Engineer: The target is methylated-DNA--[protein]-cysteine S-methyltransferase from Gammaproteobacteria.

Target sequence: MVNRNYQKIWKVVTLIPEGNIASYGQVADLAGLPGNARLVGRALGRAPAELSLPWHRVVNARRQIAFPVGSAQYQRQKARLAAEGVVFTGRSIPSRFRWQPDLGVLLWQLEY

Starting minibinder sequence: SRREEIRRQFPRLARVFEENRRSKRRALLRQVRADAGLDNVDDDFDYDDPSNFTPAIQRRADELMREAWRSFEREFERRLRANQ

Predicted structure:
């Protein structure tokens, strides 16, 4: 029962490079699902384990981890990002870590 | 032409590129706003309303769209040569 829109989202997320981050809205736009940032959040929670989806690279529009501070999910995401060399300034990640794909090249990788 | 050849050999990708223009424009406007330090808004910001963007941001997004088309065509040429 895999949603076609989930598959589009998972493909985009898989393409976020190590050491980069993308927002939920950015992922939705690149997946061809404009305005569907909340659907991205749901899709990340439903990814098959075998995809090894780099869900930790998706953050909110303010470049912050969306989970509550102090939660286990917050700590896991922060640890995985730190292992990739991502630096936090307070709760935020500096803009230099933002994924800036070449849109023309990205379309060939998405295989729509 | 190059565009006709792309449409013939990769009709699905060409169709996606053309049909998802709104999504691509939103992605580029989001990127330009982020580069300008204006990326602290929630996803309810209306990226489809051109009055929400300064002329400078609109010009930069137009530049990025043109660069994206050129990059798309260069990648097409690379893939054709790799298959020959």
């Amino acid at each position: 029962m895999v949603n076609r829109n989930y598959q589009k989202i998972w493909k985009v997320v898989t393409l976020i490079p190590e050491g980069n981050i993308a927002s939920y809205g950015q992922v939705a736009d690149l997946a061809g699902l404009p305005g569907n940032a909340r659907l991205v959040g749901r899709a990340l929670g439903r990814a098959p384990a075998e995809l090894s989806l780099p869900w930790h690279r998706v953050v909110n529009a303010r470049r912050q981890i969306a989970f509550p501070v102090g939660s286990a999910q917050y700590q896991r995401q922060k640890a995985r990002l730190a292992a990739e060399g991502v630096v936090f300034t307070g709760r935020s990640i500096p803009s230099r870590f933002r994924w800036q794909p070449d849109l023309g090249v990205l379309l060939w990788q998405l295989e729509y | 032409s190059r565009r006709e050849e792309i449409r013939r050999q990769f009709p699905r990708l060409a169709r996606v590129f053309e049909e998802n223009r709104r999504s691509k424009r939103r992605a580029l406007l989001r990127q330009v706003r982020a580069d300008a330090g204006l990326d602290n808004v929630d996803d309810d910001f209306d990226y489809d309303d051109p009055s929400n963007f300064t002329p400078a941001i609109q010009r930069r997004a137009d530049e990025l769209m043109r660069e994206a088309w050129r990059s798309f065509e260069r990648e097409f040429e690379r893939r054709l040569r790799a298959n020959q």

Analyst: All structures and binding outcomes here are computed predictions, not laboratory measurements.

Engineer: The first round is S23G, in the binder's first helix. What happens?

Analyst: Predicted affinity is much higher, and this becomes the baseline. Serine rests against target G32 and P34, whereas glycine only grazes target D29 and P34. Binder N20 now meets target G32 and hydrogen-bonds to the backbone of target D29. Removing the side chain may let the helix settle against this target loop.

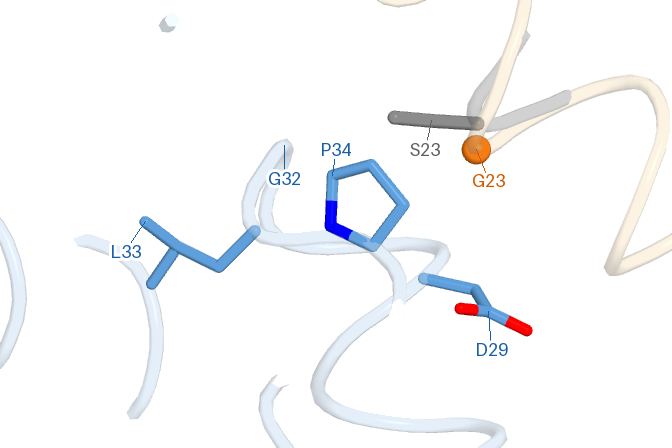
S23G near target D29, G32, L33 and P34, with the old side chain gray, the new residue orange and target residues blue. These views use one predicted model apiece and draw its polar contacts as dashes; the text goes by what most predictions agree on, which may be fewer bonds.

Engineer: What about R26E, a turn further along?

Analyst: It is predicted to be severely damaging. The arginine forms a salt bridge with target D29, and the glutamate variant cannot be placed reliably on the target. Repulsion between the two carboxylates is a plausible cause.

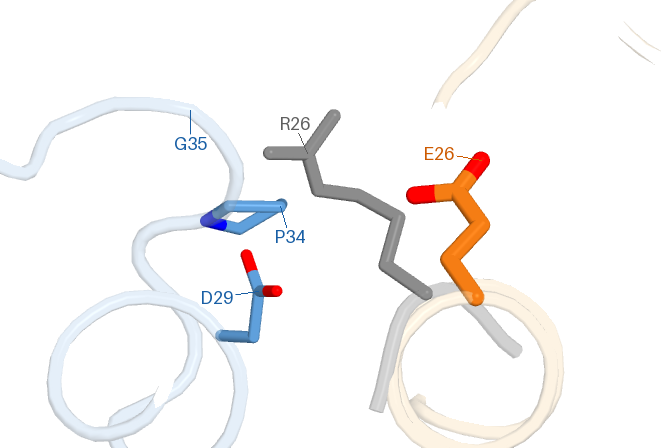
R26E overlaid on the earlier pose, beside target D29, P34 and G35.

Engineer: And R30S, in the same helix?

Analyst: That scores below the baseline. Binder R30 lies against target G25 and Q26 and also pairs with target D29. Serine only brushes target R98. Elsewhere, binder Q31 gains target Q100 while binder A68 loses target L103. Serine probably lacks the reach and charge this site favors.

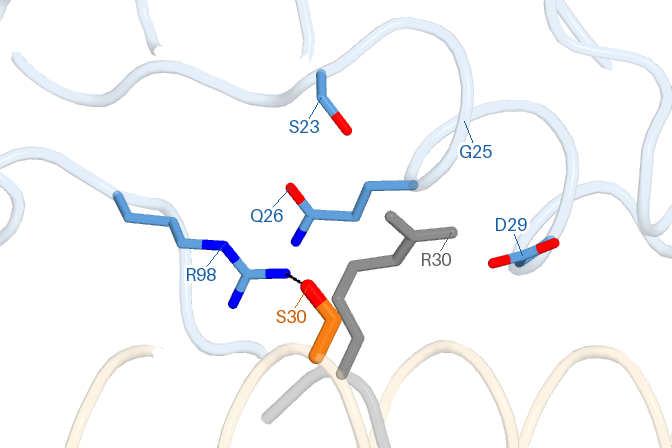
R30S with target S23, G25, Q26, D29 and R98.

Engineer: How does V16I, earlier in that helix, fare?

Analyst: It is predicted to be tolerated, with no gain, so valine stays. Valine touches target L107 and Y112, while isoleucine holds no consistent contact. Those contacts appear to contribute little.

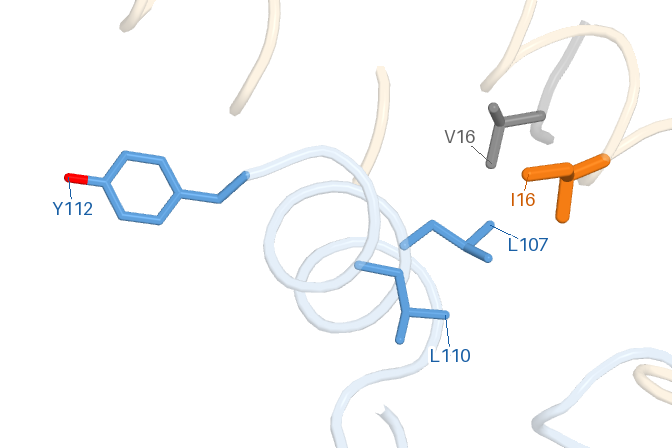
V16I near target L107, L110 and Y112.

Engineer: What does V16L+G23S+N40D do, changing both the first helix and the binder's loop?

Analyst: The combination is computed to be unfavorable. Leucine meets target E111 instead of L107 and Y112, and binder D40 forms a salt bridge with target R63. The restored serine presses on target D29 and P34, and binder N20 loses the contacts it gained in round one. That reversal makes serine a likely contributor, though the three mutations are not separated here.

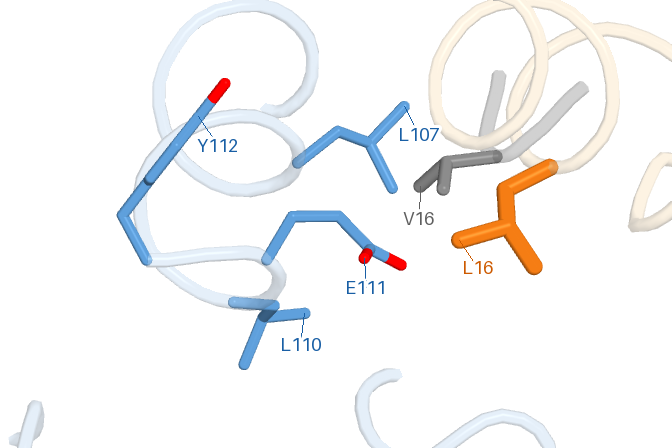
V16L with target L107, L110, E111 and Y112.

Engineer: How about R30I+D43L, again in helix and loop?

Analyst: Predicted affinity is far lower, and no dependable bound arrangement emerges. In the baseline, binder R30 pairs with target D29 and binder D43 hydrogen-bonds to the backbone of target A61. Hydrocarbon side chains can supply neither interaction, but each mutation's share of the damage is unknown.

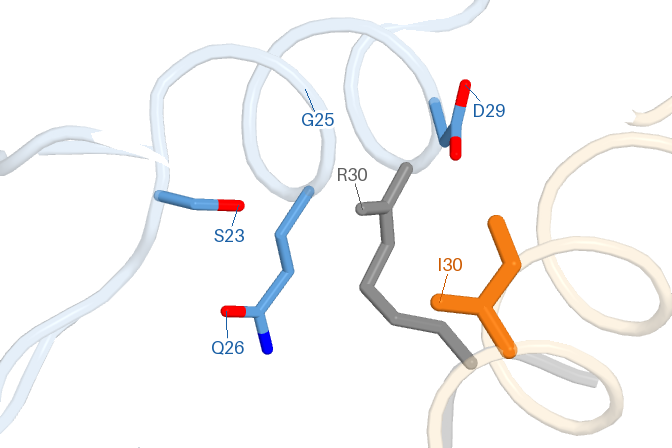
R30I overlaid on the earlier pose, with target S23, G25, Q26 and D29.

Engineer: What comes of Q31V, in the first helix?

Analyst: It is predicted to impair binding greatly, leaving the binder's placement uncertain. Glutamine only skims target P101, so the contacts do not explain this. Valine's beta-branched side chain suits helices poorly, which is one possible reason.

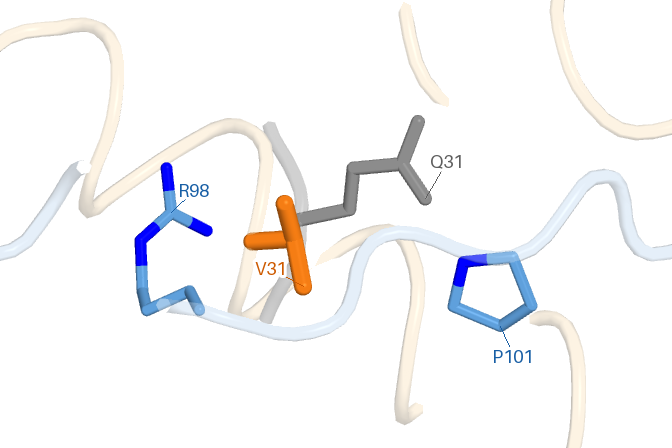
Q31V overlaid on the earlier pose, near target R98 and P101.

Engineer: And P11R+F72L, one mutation in each helix?

Analyst: The pair is predicted to be advantageous, and both join the baseline. Neither residue at binder position 11 keeps a target contact. Leucine retains the phenylalanine's packing against target G104, L107 and W108, along with its backbone hydrogen bond to that tryptophan. Binder Q9 now reaches target W108 and binder R12 bonds to the backbone of target Y112, although binder N20 loses its hydrogen bond. Removing proline may regularize the first helix, or leucine may fit better; neither can be credited alone.

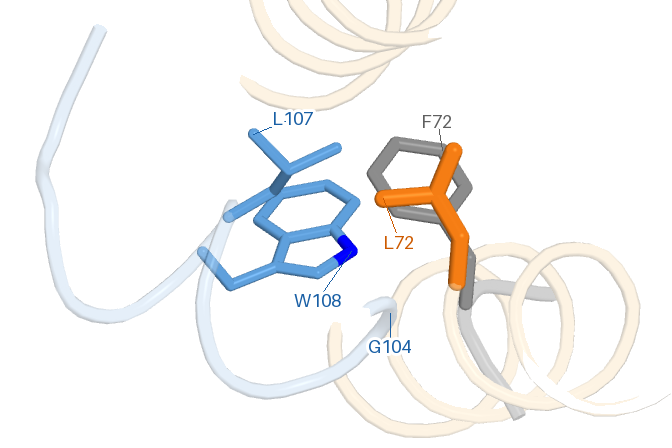
F72L against target G104, L107 and W108.

Engineer: What follows from E19S+K24F+F76G, with two mutations in the first helix and one in the second?

Analyst: It scores above the baseline, and all three are carried forward. Binder K24 lies against target L103 and L107, and phenylalanine adds target L30. An aromatic ring plausibly suits this leucine cluster better than a charged chain does. Binder position 19 has no lasting contact either way. Glycine at binder position 76 gives up most contact with target W108, which binder I6 now reaches. Binder N20 regains its hydrogen bond, and binder V16 shifts from target Y112 to L107. The gain belongs to the mutations as a set.

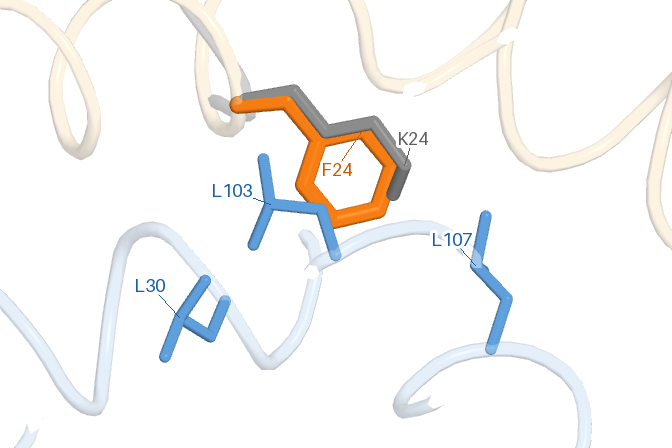
K24F among target L30, L103 and L107.

Engineer: What does V41K do in the binder's loop?

Analyst: Predicted affinity is about the same, so the baseline stands. Valine sits at the fringe of target A61 and R62, and lysine makes fuller contact with the latter. However, binder D42 loses its salt bridge to that arginine, and binder R30 its hydrogen bond to the backbone of target G25. These changes may cancel.

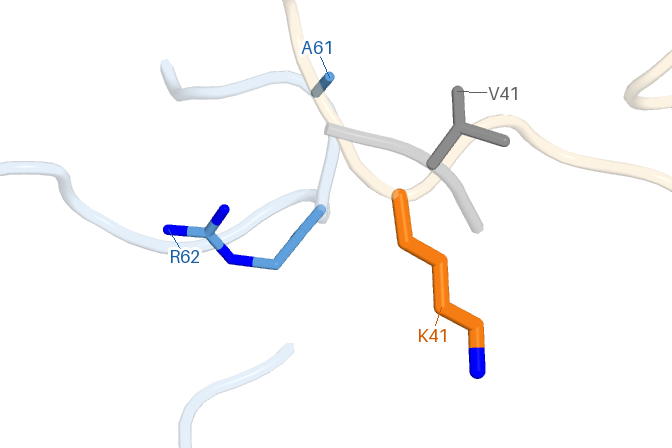
V41K beside target A61 and R62.

Engineer: And D39R, a charge reversal in that loop?

Analyst: It is computed to be neutral and is not kept. The aspartate's salt bridge to target R63 disappears, and arginine finds no stable partner. Binder N40 picks up a hydrogen bond to target R63, perhaps compensating.

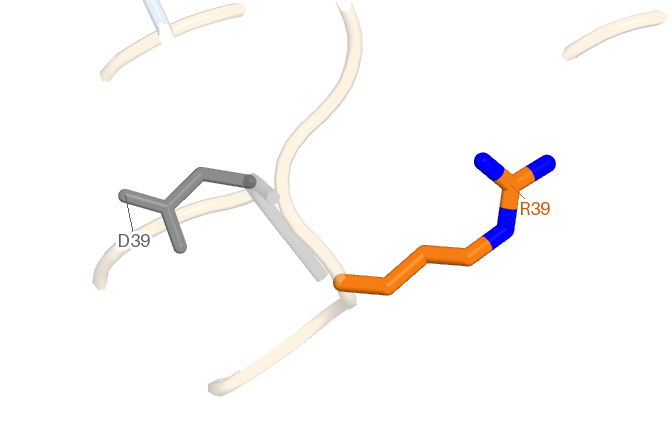
D39R with the old binder overlaid on the new pose and no target residue near enough to draw.

Engineer: Back in the first helix, how does R26H do?

Analyst: It scores level with the baseline, which keeps arginine. Histidine gives up the salt bridge and only lightly touches target D29 and P34. Binder A27 trades packing on target L30 for a backbone hydrogen bond to target D29, and binder N40 bonds to target R62. The bridge thus seems dispensable here, suggesting that R26E, on an earlier baseline, suffers mainly from its negative charge.

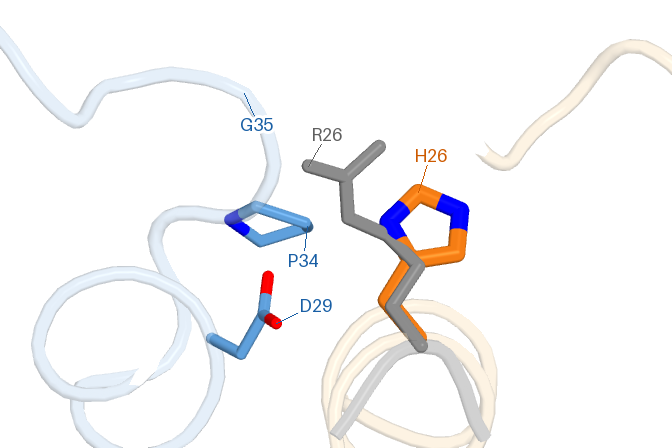
R26H near target D29, P34 and G35.

Engineer: What about L13R+F17V, a turn apart on that helix?

Analyst: Together they are predicted to impair binding. Binder L13 nestles against target L107, W108 and E111. Arginine keeps only the tryptophan packing, adding hydrogen bonds to the backbone of target W108 and L110. Valine, like phenylalanine, touches target L107. Binder I6 and Q9 lose target W108, binder V16 moves from target L107 to Y112, and binder N20 also engages that tyrosine. The new polar contacts apparently fail to repay the lost packing, though either mutation could be responsible.

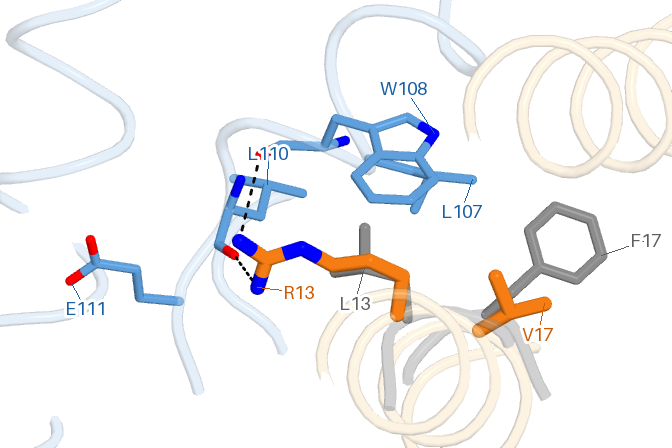
L13R+F17V with target L107, W108, L110 and E111.

Engineer: How does F24M+R79I, spanning both helices, compare?

Analyst: The pair is predicted to be tolerated, without displacing the baseline. Of the three target leucines that phenylalanine touches, methionine keeps only L103. Isoleucine lies on target W108 as arginine does. Among other shifts, binder E75 gains target V105 and binder A68 loses target L103. This cautions against attributing round nine's gain to the aromatic ring alone.

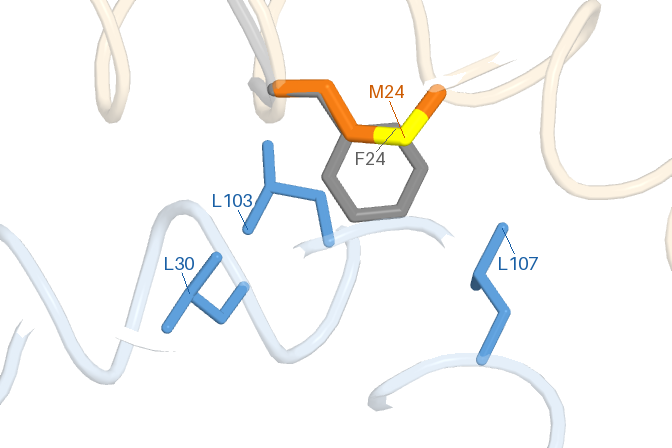
F24M with target L30, L103 and L107.

Engineer: And R12K, in the first helix?

Analyst: Predicted binding is essentially unchanged, and arginine stays. It has no persistent contact in this baseline, while lysine leans on target Y112 and hydrogen-bonds to its backbone. Binder V16 also reaches that tyrosine. Extra contacts at the target's chain end may be worth little.

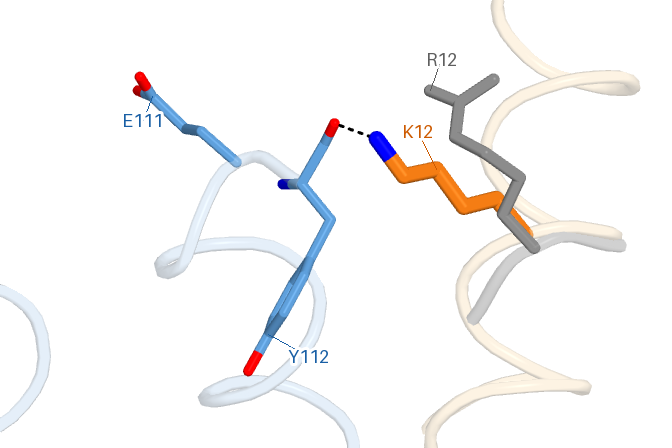
R12K beside target E111 and Y112.

Engineer: What happens with Q31N, further along that helix?

Analyst: It scores about even with the baseline and is not adopted. Glutamine now grazes target R98 and Q100, while asparagine hydrogen-bonds to target R98. Given valine's result on an earlier baseline, this position may prefer a polar side chain without beta branching.

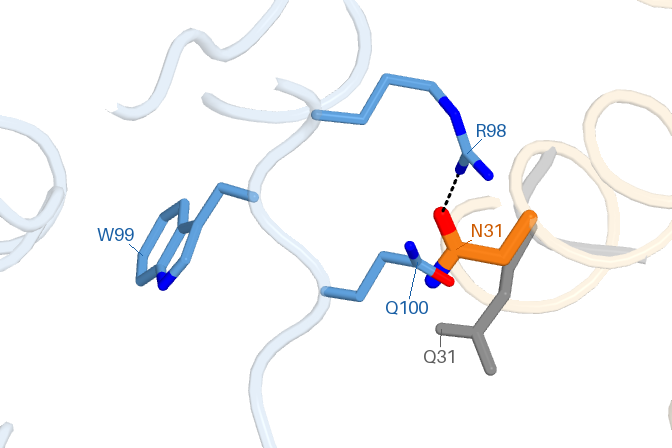
Q31N near target R98, W99 and Q100.

Engineer: How about N40E, in the binder's loop?

Analyst: The computed effect is neutral, so asparagine remains. A glancing contact with target R62 gives way to a salt bridge with target R63. Such pairs often yield little because water competes for both charges, which may apply here.

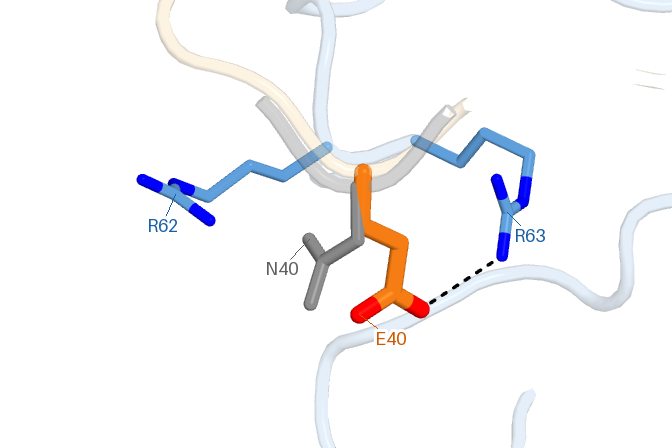
N40E with target R62 and R63.

Engineer: What does F10Y do in the first helix?

Analyst: It is predicted to be tolerated, with no advantage, and is not kept. Both rings rest on target W108, although binder L72 loses its contact with target G104. The added hydroxyl seems to offer nothing.

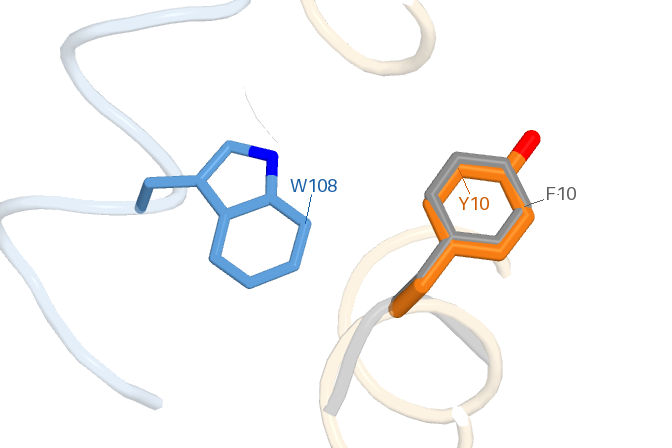
F10Y against target W108.

Engineer: Which design comes out best overall?

Analyst: The baseline from round nine, carrying P11R+E19S+S23G+K24F+F72L+F76G. Its predicted binding is far better than the starting design's, and its interface is modelled with confidence.

Its sequence: SRREEIRRQFRRLARVFESNRRGFRRALLRQVRADAGLDNVDDDFDYDDPSNFTPAIQRRADELMREAWRSLEREGERRLRANQ

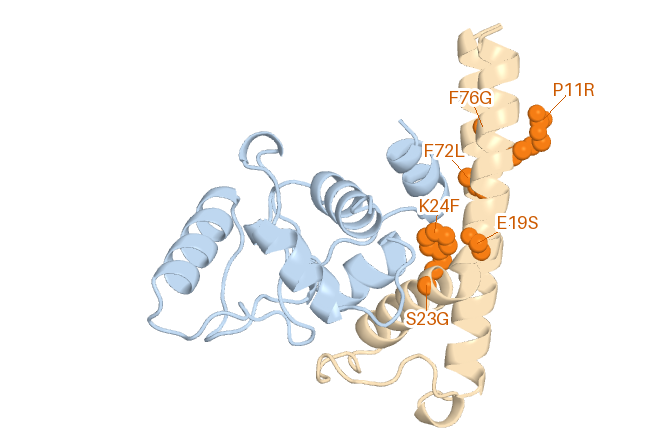
The whole final complex, with the target pale blue, the binder pale orange and side chains that differ from the start as orange spheres.

Engineer: What does this target want from a binder?

Analyst: The predictions favor largely nonpolar cover for the target helix bearing L103, L107 and W108. Binder I6, F10, L13 and L72 surround the tryptophan, while binder F17, F24, L28 and A68 meet the leucines. There is some latitude, since tyrosine is tolerated at binder position 10, as is methionine at 24 alongside R79I.

Around target D29 and the loop through target P34, they favor glycine at binder position 23, with binder N20 reaching the target backbone, and a long, positive arginine at 30. Binder position 26 accepts arginine or histidine, and 31 accepts glutamine or asparagine. Binder D35, D39 and D42 pair with target R98, R63 and R62 respectively, though either loop bridge can be lost without a predicted cost, and adding another brings no gain.

On the binder, the predictions argue against glutamate at 26, serine at 23 or 30, valine at 31, and the combinations R30I+D43L and L13R+F17V.